# Nanobody swaps against a Bacteroidota HTH protein

The target is an HTH araC/xylS-type domain-containing protein from Bacteroidota.

Target sequence: MTYYQHIVLNLHRRLYPNEDIRARIIQAKRYIDRHYYLALSLDKMASEVFLSKFHFIRIYRKYYGKTPYAYLKEVRLARAKELLRSGMPIKDVCYAVGFDSIPSFTRLYKEWTGTSPGKQMSNSG

Starting nanobody, numbered sequentially along the chain: QVQLQESGGGLVQAGGSLRLSCAASGSISEFYLVGWYRQAPGKQREFVAISMPRYTSYAGSVKGRFTISRDNAKNTVYLQMNSLEPEDTAVYYCNVLAPPHLYWGQGTQVTVSA

All structures and binding effects here come from computation, not experiment.

## Round 1: position 54

Swapping R to G at position 54, in CDR2, is predicted to strengthen binding. Neither residue holds a steady target contact, although binder L33 now packs against target L83. Glycine may let the loop settle differently, but the contacts give no direct explanation. This design becomes the parent.

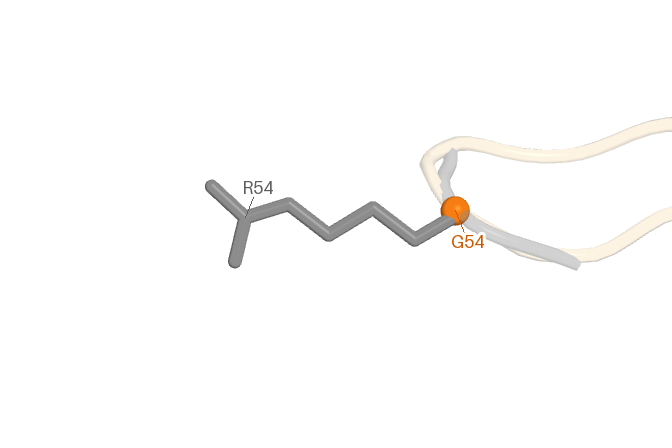
R to G at position 54, with the old side chain gray and the new orange; target residues, blue in close-ups, are too distant to appear. The close-ups each come from a single predicted structure, whose polar contacts are dashed; the discussion ignores those that don't recur across predictions.

## Round 2: position 55

The CDR2 swap Y to F at position 55 is predicted to be very harmful. Y55 packs against target D92 and hydrogen-bonds to it, while the variant has no reliable placement on the target. Phenylalanine lacks only the hydroxyl, so that bond to the carboxylate probably matters. The parent stays.

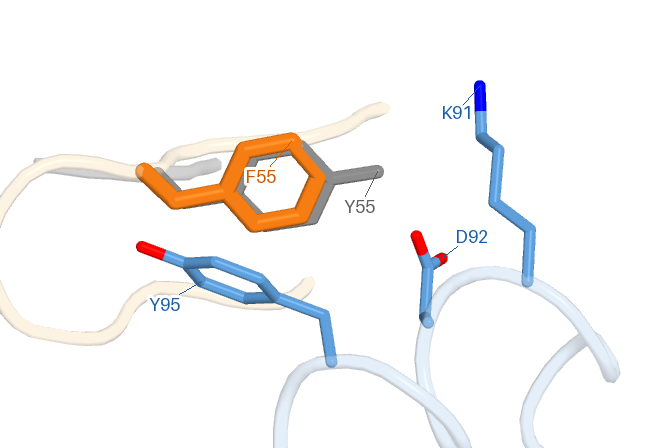
Y to F at position 55, with target K91, D92 and Y95.

## Round 3: positions 97 and 101

Together, L to F at position 97 and H to R at position 101 are predicted to weaken binding sharply. In the parent's CDR3, L97 rests against target R79 and H101 grazes it. The variant cannot be docked with confidence. Crowding or repulsion between arginines could be responsible, but the swaps are not separated, and neither is kept.

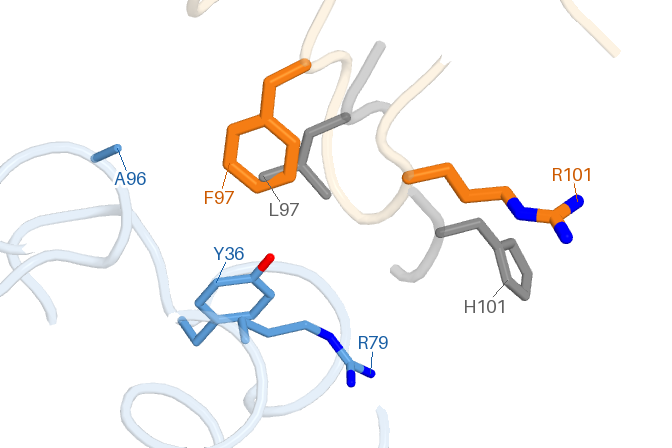
L to F at position 97 and H to R at position 101, with target Y36, R79 and A96.

## Round 4: position 52

Changing M to F at position 52, in CDR2, is predicted to be helpful. M52 packs against target A96, and F52 reaches target Y95 as well. Binder Y55 also gains contact with Y95, while binder L33 loses target L83. The ring seems to cover this nonpolar helical patch better, and the variant is the new parent.

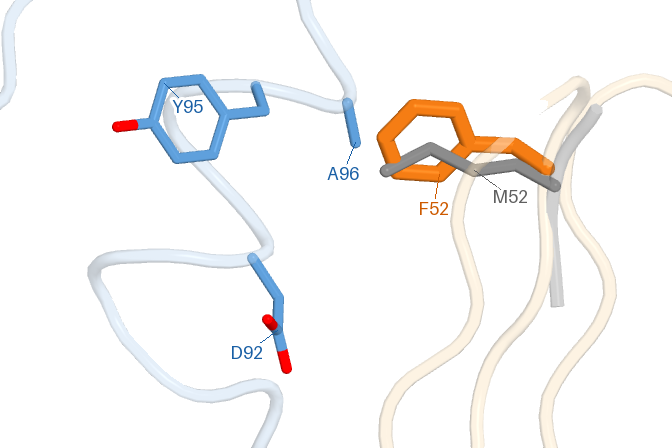
M to F at position 52, with target D92, Y95 and A96.

## Round 5: position 102

Predicted binding weakens greatly with L to D at position 102. This CDR3 leucine lies against target L83, and with aspartate the complex becomes uncertain. A carboxylate is costly to bury against a hydrocarbon side chain, which likely explains the loss. L102 stays.

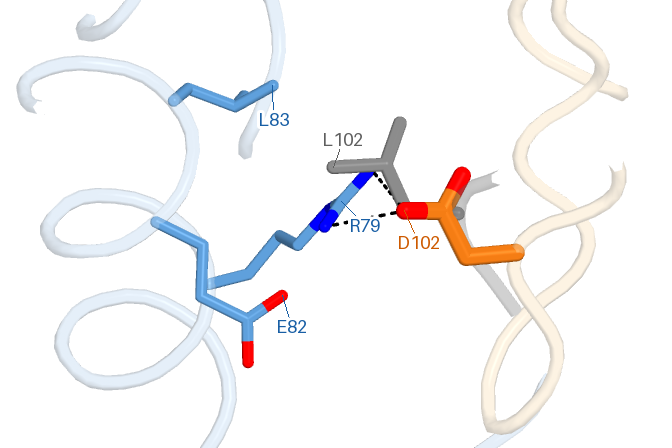
L to D at position 102, with target R79, E82 and L83.

## Round 6: positions 50 and 97

Pairing I to T at position 50 with L to F at position 97 is predicted to be harmful. In CDR2, T50 keeps isoleucine's contacts with target M88 and D92, though with less nonpolar surface. F97 retains target R79 and adds Y36, but binder P99 and P100 stop packing against target R34. The ring may displace CDR3, yet either swap could carry the cost. Both are dropped.

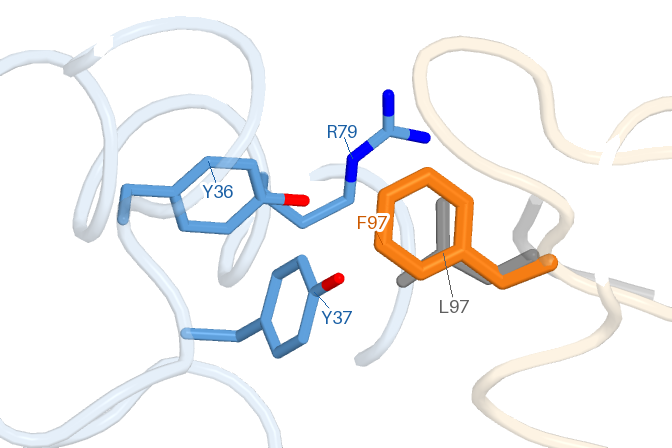
L to F at position 97, with target Y36, Y37 and R79.

## Round 7: position 32

In CDR1, Y to F at position 32 is predicted to weaken binding. Y32 packs against target Y37 and A96 and hydrogen-bonds to the A96 backbone. F32 keeps only the contact with target Y37, suggesting that the hydroxyl anchors the ring. The parent is unchanged.

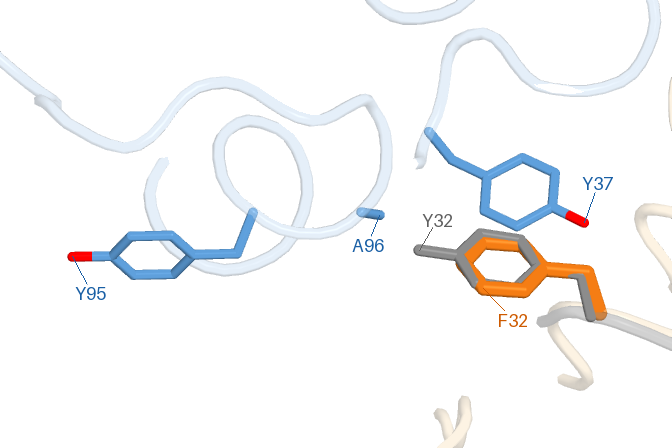
Y to F at position 32, with target Y37, Y95 and A96.

## Round 8: positions 98 and 100

The CDR3 swaps A to D at position 98 and P to E at position 100 are jointly predicted to strengthen binding. A98 has no steady partner, whereas D98 forms a salt bridge with target R34. E100 also bridges to R34, while preserving proline's packing there and its backbone hydrogen bond to target R79. It also presses against the like-charged target D33.

Binder E30 gains a hydrogen bond to target Y37, and binder P99 adds packing and a backbone hydrogen bond with target Y36. Pairing with R34 plausibly outweighs the repulsion, though neither swap can be credited alone. Both enter the parent.

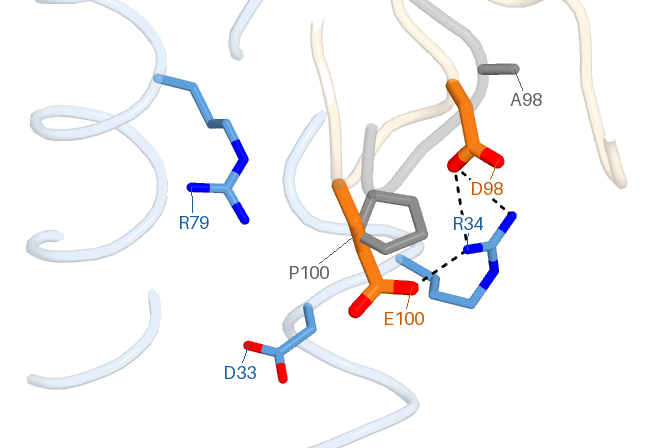
A to D at position 98 and P to E at position 100, with target D33, R34 and R79.

## Round 9: position 30

Swapping E to Y at position 30, in CDR1, is predicted to be harmless, with no real gain. The hydrogen bond from E30 to target Y37 gives way to a glancing contact, so that bond may contribute little. The parent keeps E30.

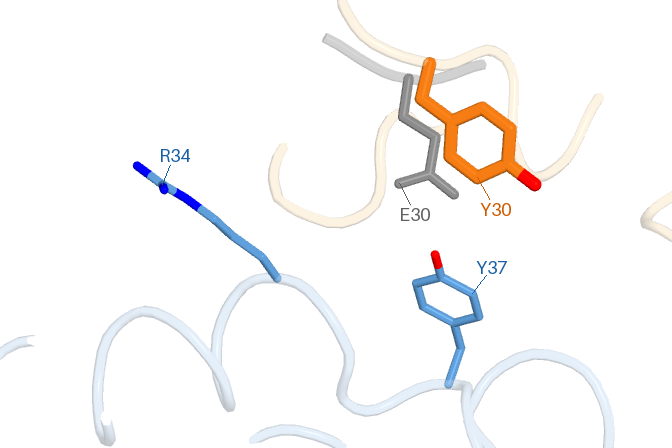
E to Y at position 30, with target R34 and Y37.

## Round 10: position 30

With E to I at position 30, predicted binding is about the same. I30 cannot make glutamate's hydrogen bond and only brushes target R34 and Y37. The position appears tolerant of quite different side chains, and the parent stands.

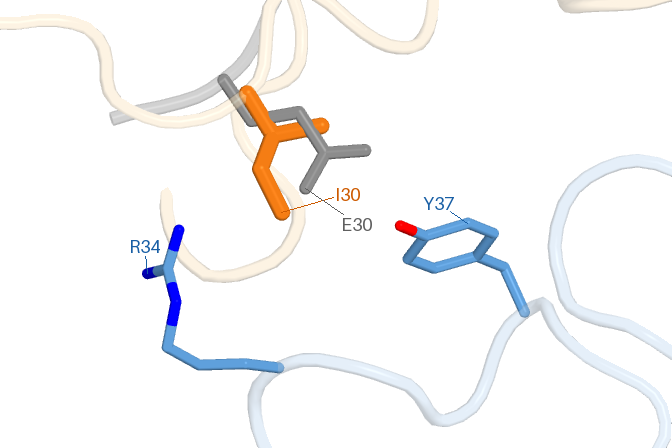
E to I at position 30, with target R34 and Y37.

## Round 11: positions 52 and 57

Combining F to Y at position 52 with S to I at position 57 is predicted to be strongly harmful. In the parent's CDR2, F52 covers target Y95 and A96, and S57 hydrogen-bonds to target D92. No dependable binding arrangement emerges for the variant. Losing the serine hydroxyl would echo round 2, but the added tyrosine hydroxyl might also fit poorly. Neither swap is carried forward.

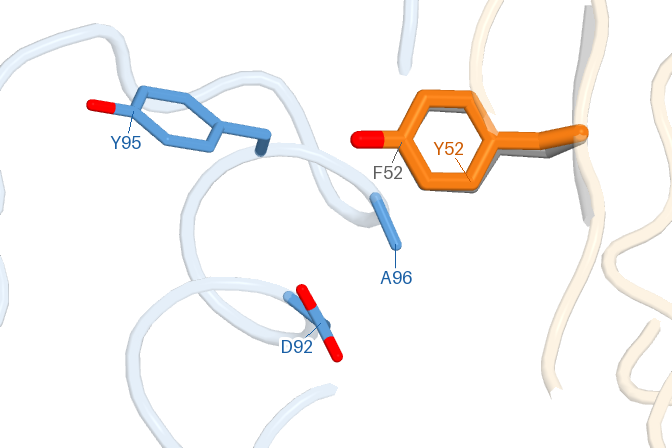
F to Y at position 52, with the variant overlaid on the parent's pose beside target D92, Y95 and A96.

## Round 12: positions 33 and 98

L to F at position 33, together with D to R at position 98, is predicted to weaken binding severely. In CDR1, F33 keeps leucine's contact with target M88 and adds L83. R98 loses the salt bridge to target R34, which may now repel it. Hydrogen bonds from binder E30 to target Y37 and from binder R45 to the target R85 backbone also vanish. The pair is discarded without showing which swap costs more.

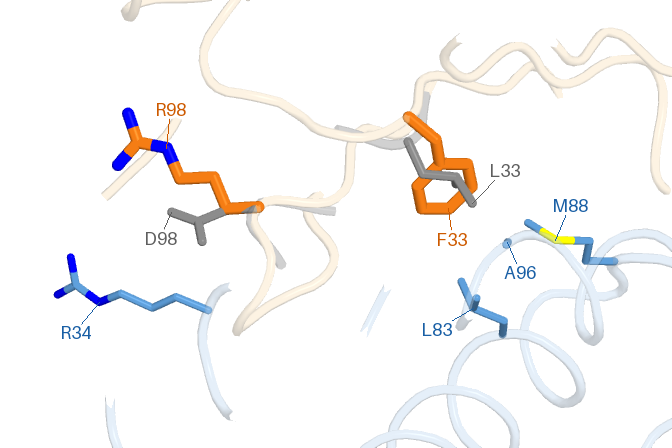
L to F at position 33 and D to R at position 98, with target R34, L83, M88 and A96.

## Round 13: position 52

The swap P for the parent's phenylalanine, F to P at position 52, is predicted to be highly harmful. F52 packs against target Y95 and A96, while the proline variant has no convincing fit. Proline removes the aromatic surface and constrains the backbone, either of which could upset CDR2. F52 stays.

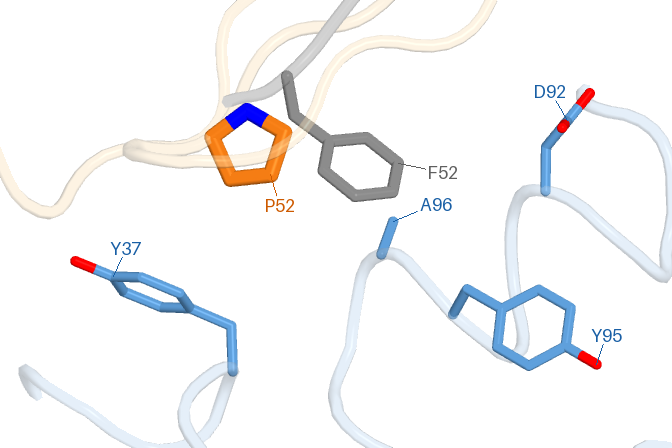
F to P at position 52, with target Y37, D92, Y95 and A96.

## Round 14: position 33

On its own, L to F at position 33 is predicted to weaken binding greatly. F33 touches target M88 just as leucine does, and the bond from binder E30 to target Y37 disappears. That bond seemed dispensable earlier, so the contacts do not explain the drop; the ring may be too bulky. This swap could account for much of round 12, and L33 is retained.

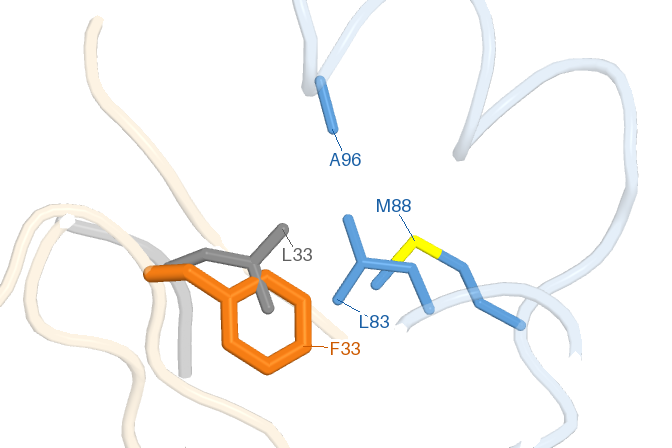
L to F at position 33, with target L83, M88 and A96.

## Round 15: positions 32 and 97

A large loss of binding is predicted for Y to D at position 32 with L to T at position 97. In the parent, Y32 packs against target Y37 and bonds to the A96 backbone, while L97 now only skims target Y36 and L83. The variant's placement is uncertain. Short aspartate probably cannot replace the tyrosine, though T97 may contribute. Both are set aside.

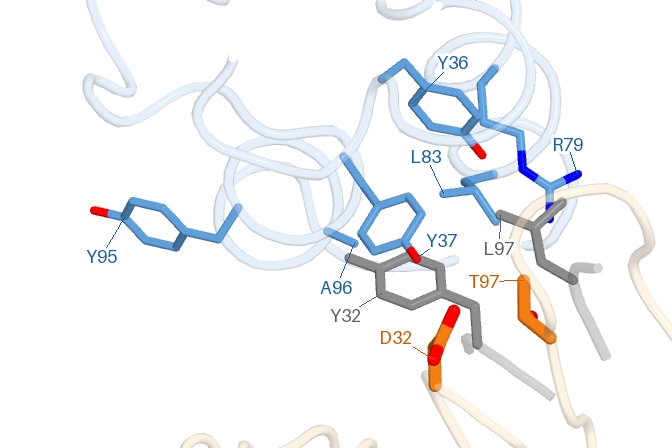
Y to D at position 32 and L to T at position 97, with target Y36, Y37, R79, L83, Y95 and A96.

## Round 16: positions 32 and 95

Swapping Y to R at position 32 and N to D at position 95 is predicted to be harmful. R32 still lies against target Y37 but lacks the hydrogen bond to A96. In CDR3, D95 only grazes target S86, as asparagine does. The missing bond fits round 7, but the new charges could also matter. The parent stays.

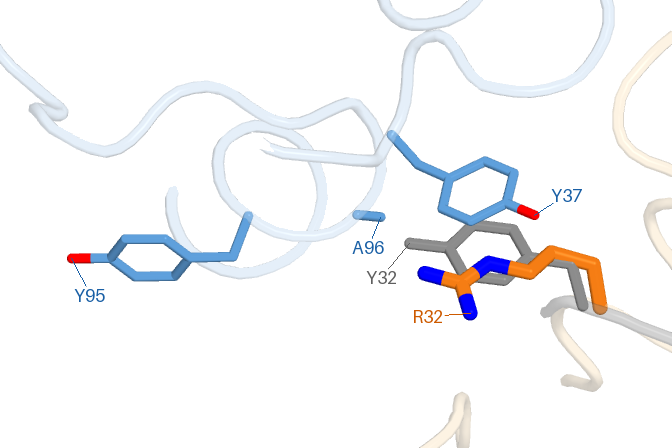
Y to R at position 32, with target Y37, Y95 and A96.

## Round 17: position 95

Alone, N to D at position 95 is predicted to be very harmful. The light contact with target S86 is lost, along with hydrogen bonds from binder E30 to target Y37 and binder R45 to the target R85 backbone. An unpaired charge may unsettle the interface, though the contacts leave unclear why it costs less alongside R32. N95 is kept.

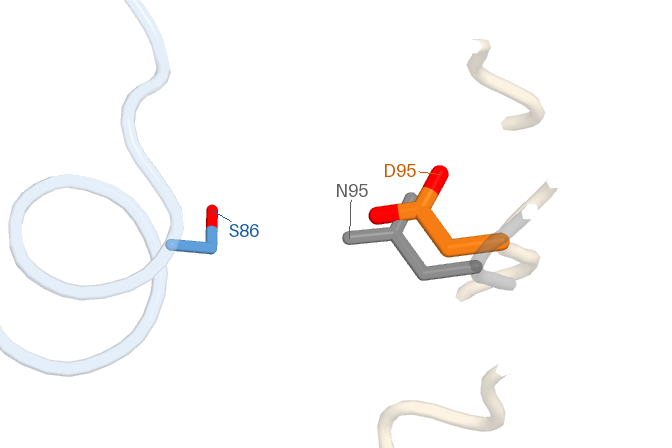
N to D at position 95, with target S86.

## What this target wants

The best design is the parent from round 8, carrying F52, G54, D98 and E100. It is predicted to bind far more strongly than the start, with a confidently modelled interface.

Final sequence: QVQLQESGGGLVQAGGSLRLSCAASGSISEFYLVGWYRQAPGKQREFVAISFPGYTSYAGSVKGRFTISRDNAKNTVYLQMNSLEPEDTAVYYCNVLDPEHLYWGQGTQVTVSA

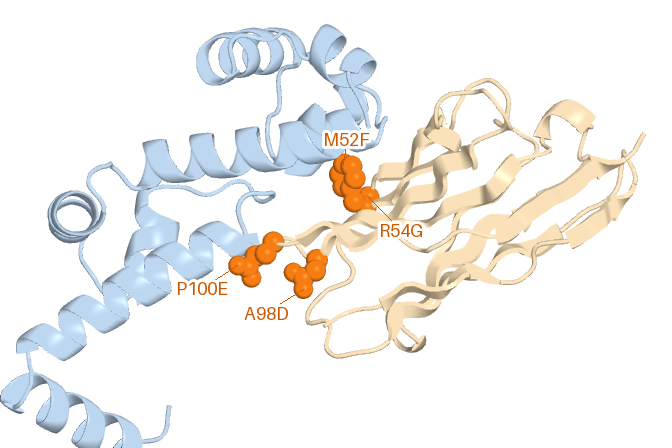
The final complex, with the target pale blue, the binder pale orange and side chains that differ from the start as orange spheres.

The predictions favor hydroxyl groups facing target D92, from binder Y55 and probably S57, beside a phenylalanine at binder position 52 covering target Y95 and A96. They favor binder Y32, which both packs against target Y37 and bonds to the A96 backbone. Leucines at binder positions 33 and 102 suit target M88 and L83, and the acidic pair at binder positions 98 and 100 suits target R34. The binder's framework residues Y37, R45, F47 and W104 hold the target stretch from R85 to P89, though their importance is untested.

Away from direct contact, the predictions prefer glycine to arginine at binder position 54, and they tolerate variety at position 30. They disfavor removing the hydroxyl at binder position 32 or 55, a ring at 33, proline at 52, and aspartate at 95 or 102. Negative charge appears useful where it meets target R34, and costly where it has no positive partner.